# Substitutions in a minibinder against a DUF3575 domain-containing protein

The target was a DUF3575 domain-containing protein from Spirosomataceae.

Target sequence: MIKKIVSITSFLIFLSALSSWAQLYKSALGIRIGDSQGINYKTFVASKNAIEGILTIDNGGFGITGLYEIHGAAFSSRDFNWYIGGGGHLYSYGNGYYHHNNGLVVGLDGIIGIEGKIRSIPLAIGLDWKPAFNIINASSLHTNAIGLSVRYCF

Starting minibinder sequence: DPYEELLEAFEEELERLEERLEEDPDDDVFIELLIVLTASVLATNIVSKKYRNGNGDDNDHYKKLYKRYSGVTIKSFLALFAYIFRRNDN

Predicted structure:
Amino acid sequence: MIKKIVSITSFLIFLSALSSWAQLYKSALGIRIGDSQGINYKTFVASKNAIEGILTIDNGGFGITGLYEIHGAAFSSRDFNWYIGGGGHLYSYGNGYYHHNNGLVVGLDGIIGIEGKIRSIPLAIGLDWKPAFNIINASSLHTNAIGLSVRYCF
Amino acid sequence: DPYEELLEAFEEELERLEERLEEDPDDDVFIELLIVLTASVLATNIVSKKYRNGNGDDNDHYKKLYKRYSGVTIKSFLALFAYIFRRNDN
């Protein structure tokens, strides 16, 4: 058992050391489905660094999230990226959700995800986990936060 | 439990799609995988809300469901990525 765990861990570390390529596209505009759903925009500001914005439309509210992300190759492929990042959000929740009528919620976000690019059409598909931590006008942690993004690349 | 019945339907449909993916994947397999993945993400988030809002015995039930729905979501996503691998190789 311990030998198998060490072998798997060593293999994963070796794969990470080969993780070099990055950006699958220059910019993308798409939709995010699931938690914090809405419209997303991601643009690479360097070969491995991206900025993502999400305009969220949710039950009883809307918001804006900004994220700075670091991308790397996944599965030793030029078509797939892992990414990790962080940022913040501004949410306006409607009446009845947190009993914070007309309040603006400010907080921090983390993100980890995996994204794949189809070569034959300008489409990228990603799955992410984006935990959110509300700090101002709410104090709450949201860790059950899976989103699916379908992005048009250009 | 309607959420458990829905989960079993997702598991069956994903298994069928994984078999088609190994045999001869086409554009219909892509569309169906994307539909299953989308539905799985939505269902996972709904069950997550019930787990988060639950107290006591109901919370444990939805915690188990959340783990299973998350598993289906991850498997569906990996199946979609396997399709992308094969499409990009052709």
């Amino acid at each position: 058992m311990i030998k198998k765990i060490v072998s798997i861990t060593s293999f994963l570390i070796f794969l990470s050391a080969l993780s070099s390529w990055a950006q699958l596209y220059k910019s993308a505009l798409g939709i995010r489905i699931g938690d914090s759903q809405g419209i997303n925009y991601k643009t690479f500001v360097a070969s491995k660094n991206a900025i993502e914005g999400i305009l969220t439309i949710d039950n009883g509210g809307f918001g804006i999230t900004g994220l700075y992300e670091i991308h790397g190759a996944a599965f030793s492929s030029r078509d797939f990226n892992w990414y990790i990042g962080g940022g913040g959000h501004l949410y306006s929740y409607g009446n009845g959700y947190y009993h914070h009528n007309n309040g603006l919620v400010v907080g921090l976000d983390g993100i980890i995800g995996i994204e794949g690019k189809i070569r034959s059409i300008p489409l990228a598909i990603g799955l992410d986990w984006k935990p959110a931590f509300n700090i101002i006008n709410a104090s709450s942690l949201h860790t059950n936060a899976i989103g699916l993004s379908v992005r048009y690349c250009f | 439990d309607p959420y458990e019945e829905l989960l079993e339907a997702f598991e069956e449909e994903l298994e069928r799609l994984e078999e088609r993916l190994e045999e001869d994947p086409d554009d219909d397999v892509f569309i169906e995988l994307l539909i299953v993945l989308t539905a799985s993400v939505l269902a996972t988030n709904i069950v997550s809300k019930k787990y988060r809002n639950g107290n006591g015995d109901d919370n444990d039930h939805y915690k188990k469901l959340y783990k299973r729905y998350s598993g289906v979501t991850i498997k569906s996503f990996l199946a979609l990525f396997a399709y992308i691998f094969r499409r990009n190789d052709n």

All structures and effects on binding described here came from computation rather than experiment.

(1) The binder substitution p.Phe81Met gave a large predicted gain. In helix 3, Phe81 had rested against target Phe75, Phe80, Ile114, Glu115 and Gly116. Methionine kept both aromatic partners, gave up the other three and reached target Ile125, while binder Arg87 lost its contacts with target Ile118 and Ser120. A flexible side chain may have fitted this hydrophobic patch more comfortably than a rigid ring. The mutant became the parent, the design on which further substitutions were made.

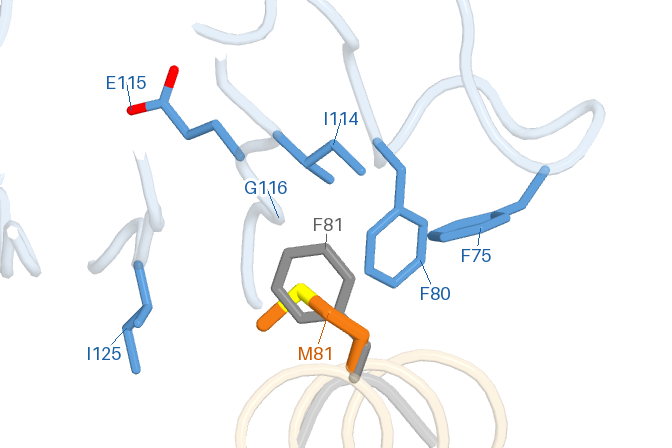
The p.Phe81Met site, with the old side chain in gray, the new one in orange, and target Phe75, Phe80, Ile114, Glu115, Gly116 and Ile125 in blue. These views use one predicted model apiece and draw its polar contacts as dashes; only those that persist from model to model count as bonds in the text.

(2) With p.Thr38Ile, p.Thr44Leu, p.Met81Phe and p.Asn88Glu, predicted binding was greatly reduced. In helix 2, Ile38 stayed on target Ile33 and Leu44 settled against target Ile146. In helix 3, Glu88 gained hydrogen bonds to target Ser120 but lost those Asn88 had made to Asp79 and the Lys117 backbone. The return of Phe81 probably contributed, as might repulsion between Glu88 and target Asp79, but their effects were not separated. The parent was kept.

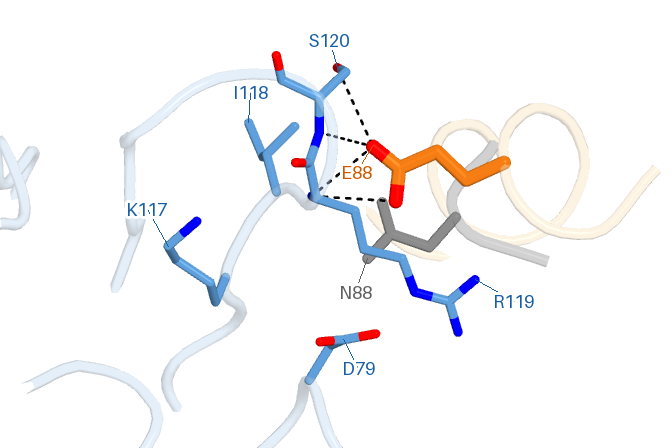
Binder p.Asn88Glu beside target Asp79, Lys117, Ile118, Arg119 and Ser120.

(3) The mutant combining p.Thr38Ala, p.Ile46Lys, p.Ser70Leu and p.Tyr83Trp was expected to enhance affinity. In helix 3, Leu70 lay against target Ile146, which serine had only grazed, and Trp83 reached target Ile118, whereas tyrosine had lacked a stable partner. In helix 2, the smaller Ala38 largely withdrew from target Ile33, and position 46 remained outside the interface. Added hydrophobic burial along helix 3 was a plausible cause, although no single substitution could be credited. All four were carried forward in the new parent.

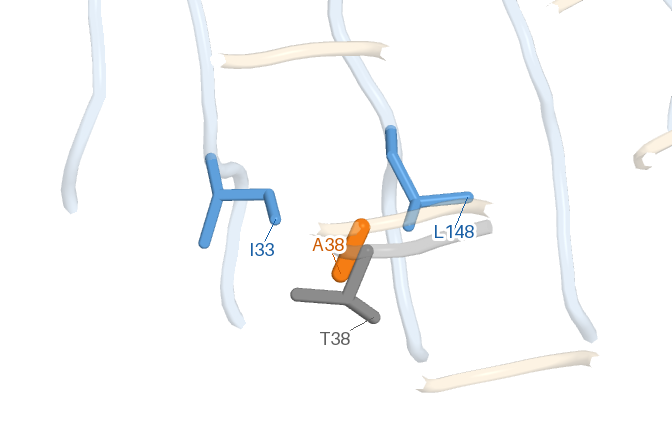
The p.Thr38Ala substitution with target Ile33 and Leu148.

(4) A predicted loss followed p.Phe30Asp. This helix 2 phenylalanine had covered target Ile118 and Ile125, and aspartate held neither. The contacts of binder Trp83 with target Ile118 and binder Ile84 with target Gly116 also disappeared. A short, charged side chain is poorly suited to covering isoleucines, and the ring may also have supported neighbouring packing. The parent retained Phe30.

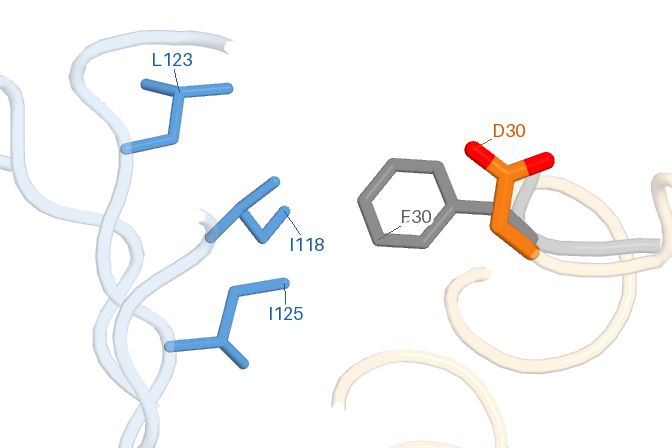
Target Ile118, Leu123 and Ile125 around binder p.Phe30Asp.

(5) Together, p.Val41Tyr, p.Asn45Ile, p.Ser48Gln and p.Phe77Tyr produced a large predicted loss. The mutant could not be placed reliably on the target, so its new contacts were unknown. In the parent, Val41 touched target Ile146, Asn45 hydrogen-bonded to that residue's backbone, Ser48 bonded to target Asn144, and Phe77 covered target Ile114, Gly126 and Leu127. An isoleucine side chain cannot reproduce the Asn45 bond, and tyrosine might have crowded position 41, but both explanations remained conjecture. None of the four was retained.

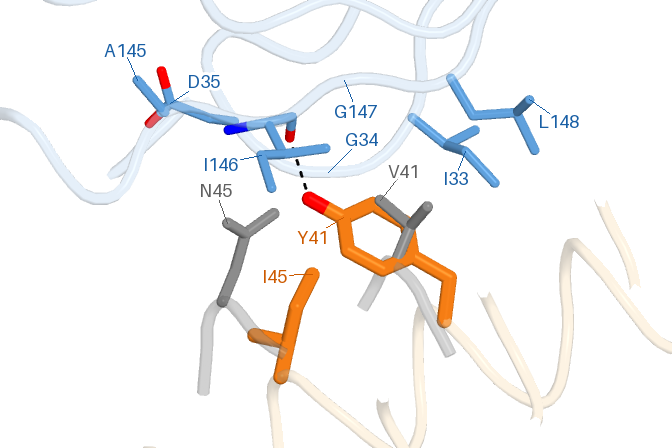
Binder p.Val41Tyr and p.Asn45Ile with target Ile33 to Asp35 and Ala145 to Leu148.

(6) Predicted binding was essentially unchanged by p.Pro2Tyr, p.Phe10Tyr, p.Asp24Ser and p.Phe85Asp. The first three positions, in helix 1 and a loop, had no lasting contact with the target before or after. Asp85 in helix 3 still met target Phe80, suggesting that a ring was dispensable there. Binder Leu34 gained target Val150, while some contacts with target Asn144 and Ile146 lapsed. The parent was not replaced.

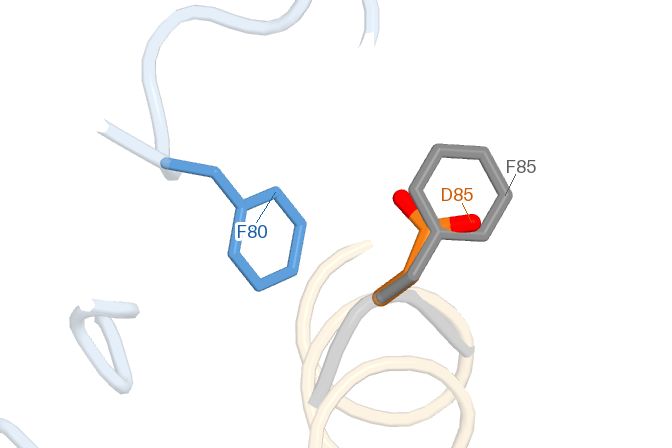
The p.Phe85Asp substitution next to target Phe80.

(7) Introducing p.Leu42Gln, p.Lys49Ala, p.Phe77Trp and p.Leu80Ile left expected affinity about the same. Gln42 in helix 2 met target Ile33 and hydrogen-bonded to Gln37, while binder Ala49 only brushed target Asn144. Trp77 kept the partners of phenylalanine and added target Ile125, from which binder Ile80 had largely retreated. Binder Ser48 and Tyr66 lost their hydrogen bonds to target Asn144. Gains and losses may have cancelled, and the parent stood.

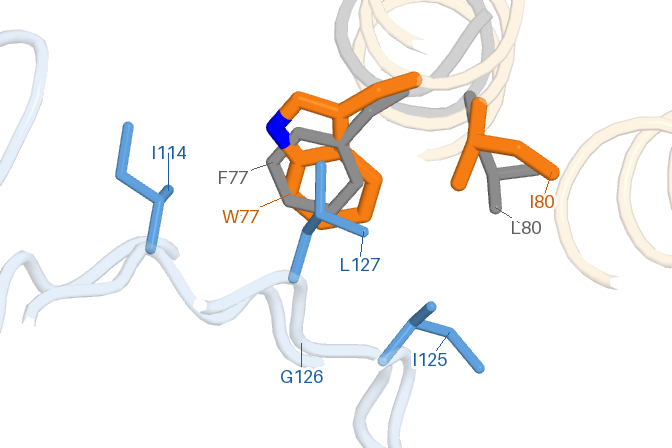
Binder p.Phe77Trp and p.Leu80Ile with target Ile114, Ile125, Gly126 and Leu127.

(8) On its own, p.Asn88Ile was expected to reduce affinity. Asn88 had hydrogen-bonded to target Asp79 and the backbone of Lys117 and Arg119, with a further bond from its own backbone to Arg119. Isoleucine still touched Asp79 and Arg119 but made none of these bonds. Binder Met81 also left target Ile125, and binder Trp83 left target Ile118. The small amide thus appeared to fasten the end of helix 3 in a way that nonpolar contact could not. Asn88 was kept.

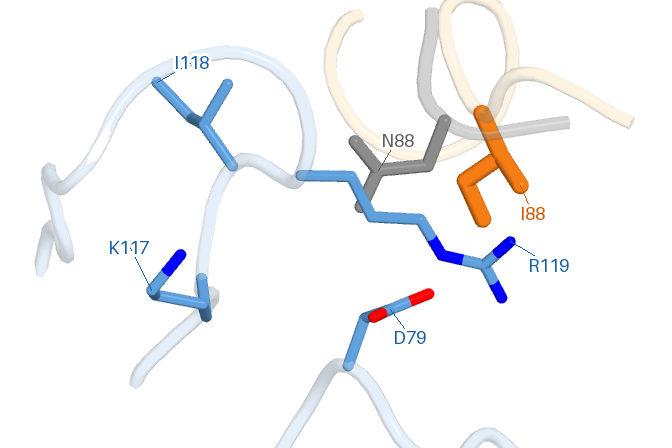
Target Asp79, Lys117, Ile118 and Arg119 at the p.Asn88Ile site.

(9) No appreciable predicted change came from p.Ala38Val, p.Leu78Arg, p.Met81Val and p.Phe85Tyr. Val38 restored packing against target Ile33, and Arg78 lost the faint contact leucine had made with target Phe75. Val81 held target Phe75 and Phe80 without reaching Ile125, and Tyr85 stayed on target Phe80. In this combination at least, position 81 accepted a smaller aliphatic residue, which suggested that the earlier benefit of methionine owed more to removing the ring than to reaching Ile125. The mutant was set aside.

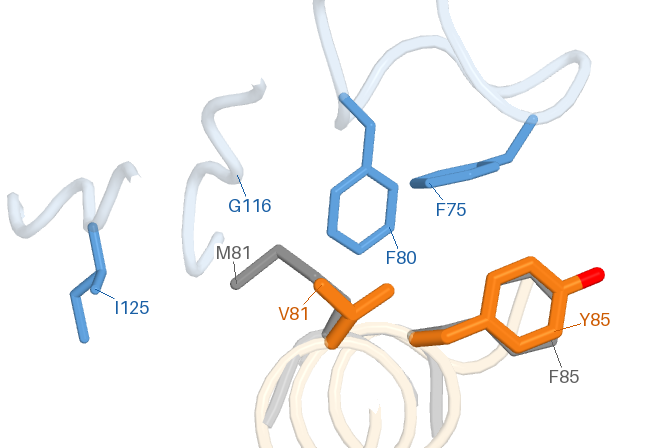
Binder p.Met81Val and p.Phe85Tyr alongside target Phe75, Phe80, Gly116 and Ile125.

(10) The substitutions p.Tyr66Phe, p.Phe77Leu, p.Trp83Ile and p.Phe85Leu, all in helix 3, sharply reduced predicted binding. Without its hydroxyl, residue 66 lost both the hydrogen bond and its packing with target Asn144. Leu77 kept target Leu127 but not Ile114 or Gly126, Ile83 fell short of target Ile118, and Leu85 remained on target Phe80. Because Tyr66 had lost the same contacts in mutant 7 without a net penalty, the missing rings at 77 and 83 were likelier causes, though neither was tested alone. The parent was retained.

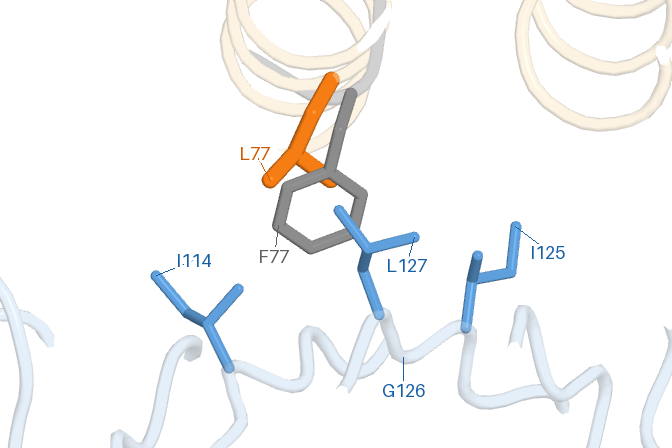
The p.Phe77Leu substitution with target Ile114, Ile125, Gly126 and Leu127.

(11) After p.Val36Leu, predicted binding was about the same. Although position 36 lay in helix 2, neither valine nor leucine engaged the target consistently, so the extra carbon apparently had nothing to add to the interface. The substitution was not adopted.

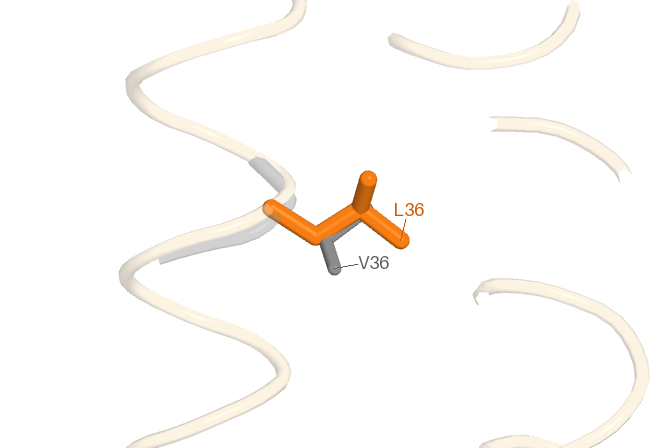
Binder p.Val36Leu, with no target residue near enough to be drawn.

(12) The p.Glu19Ala mutant showed neither a clear predicted gain nor a loss. This helix 1 position had no stable target partner in either form, consistent with its charge playing little part in recognition. Glu19 stayed in the parent.

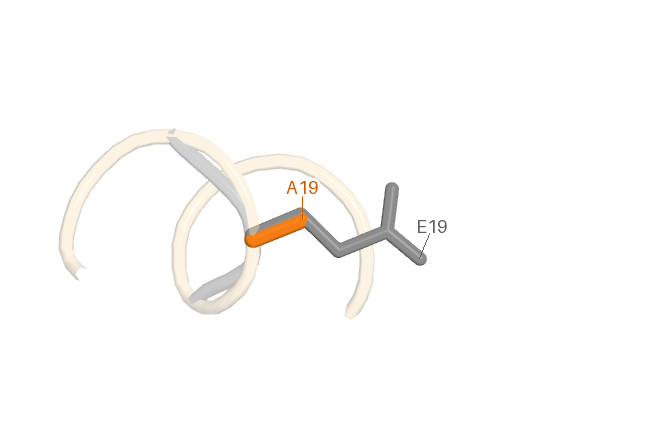
The p.Glu19Ala site, too far from the target for any of its residues to appear.

(13) Combining p.Val41Ile, p.Leu70Met, p.Ile84Val and p.Asn88Gln was expected to reduce affinity severely. No trustworthy bound arrangement emerged, leaving only the old contacts as a guide. Val41 and Leu70 had both met target Ile146, Ile84 had touched target Phe80, Gly116 and Ile118, and Asn88 had supplied its cluster of hydrogen bonds. Each substitution preserved chemical character while altering length or branching, so exact fit probably mattered at one or more of these sites. The mutant was discarded.

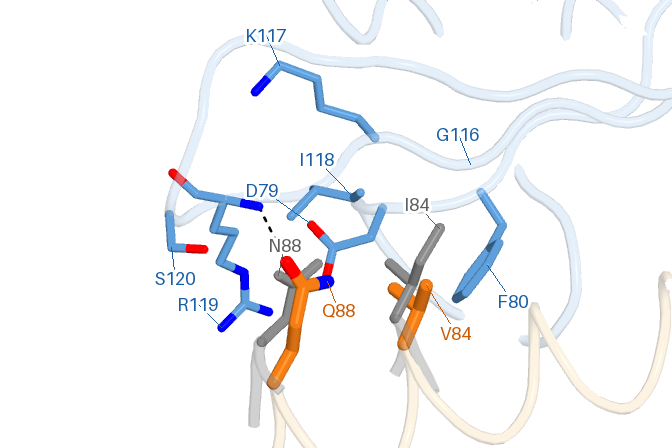
Binder p.Asn88Gln and p.Ile84Val with target Asp79, Phe80 and Gly116 to Ser120.

(14) For p.Leu42Ile, p.Arg52Lys, p.Leu80Glu and p.Asn88Ser, the result was a predicted loss. In helix 2, Ile42 gained target Ile33, and Lys52 was as marginal to the interface as arginine had been. Binder Glu80 abandoned the contact leucine had made with target Ile125. Ser88 kept a hydrogen bond to target Asp79 but none to Lys117 or Arg119. Either a charge facing a hydrophobic strand or the thinner bonding network could have been responsible. The parent again remained in place.

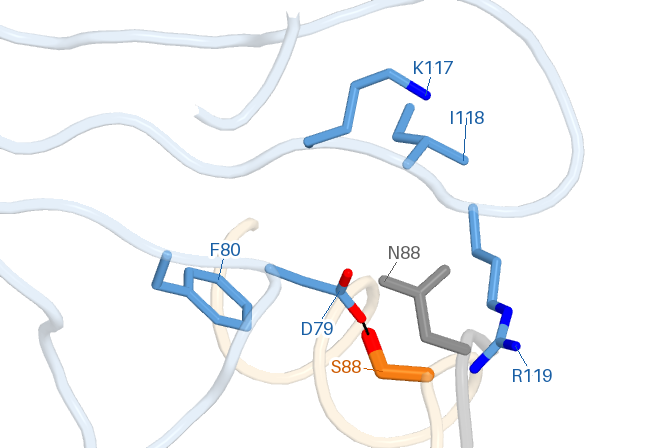
The p.Asn88Ser substitution near target Asp79, Phe80, Lys117, Ile118 and Arg119.

(15) With p.Tyr51Ser, predicted binding was effectively unchanged. The helix 2 tyrosine had only skimmed target Asn144, and serine made no persistent contact. Binder Tyr66 and Leu70 also lost their packing against target Asn144 and Ile146, respectively, suggesting some tolerance in this part of the interface. The substitution was not carried forward.

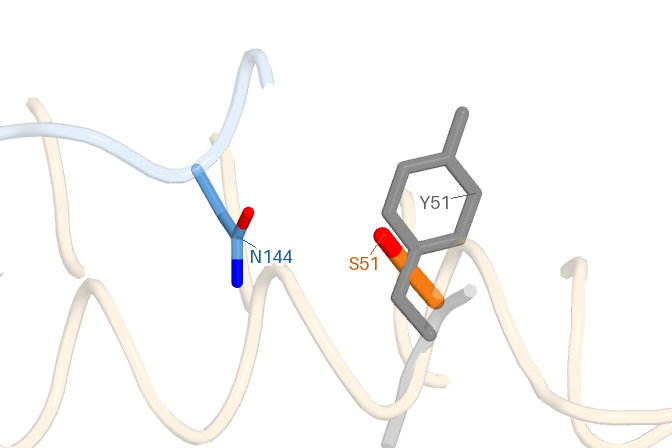
Binder p.Tyr51Ser with target Asn144.

The best design overall was mutant 3, which carried p.Phe81Met together with p.Thr38Ala, p.Ile46Lys, p.Ser70Leu and p.Tyr83Trp. It represented a large predicted gain over the starting design, and its interface was modelled with confidence.

Final minibinder sequence: DPYEELLEAFEEELERLEERLEEDPDDDVFIELLIVLAASVLATNKVSKKYRNGNGDDNDHYKKLYKRYLGVTIKSFLALMAWIFRRNDN

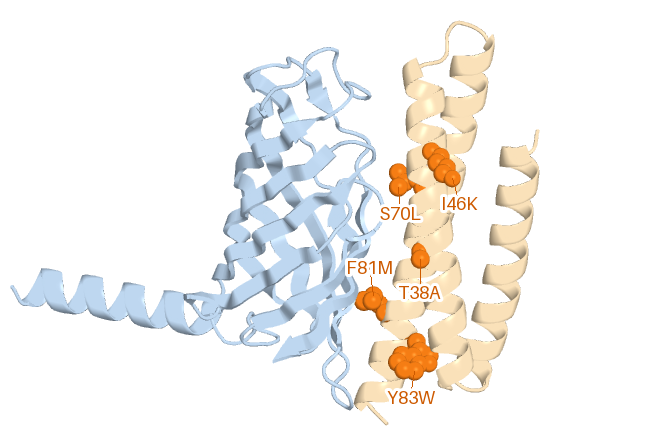
The whole final complex, with the target in pale blue, the binder in pale orange and the side chains that differ from the start as orange spheres.

The predictions favored a binder that laid hydrophobic side chains from helices 2 and 3 across the target's strands and secured them with hydrogen bonds. Single substitutions gave the firmest preferences: phenylalanine over aspartate at 30, covering target Ile118 and Ile125; flexible methionine over phenylalanine at 81, against target Phe75 and Phe80; and asparagine over isoleucine at 88, bonding to target Asp79, Lys117 and Arg119. Every mutant that replaced Asn88 had reduced predicted binding.

Less directly, the combined substitutions favored an aromatic residue at binder position 77, tryptophan at 83, and aliphatic residues at 70 and 80. They also argued for preserving Val41, Ile84 and the hydrogen bond from Asn45 to the target backbone. Binder position 85 tolerated varied chemistry, and the changes tried at 19, 36 and 51 offered no predicted advantage. The predictions disfavored acidic residues facing target Ile118 or Ile125, the joint removal of rings from helix 3, and the simultaneous reshaping of several interface side chains, even by conservative substitutions.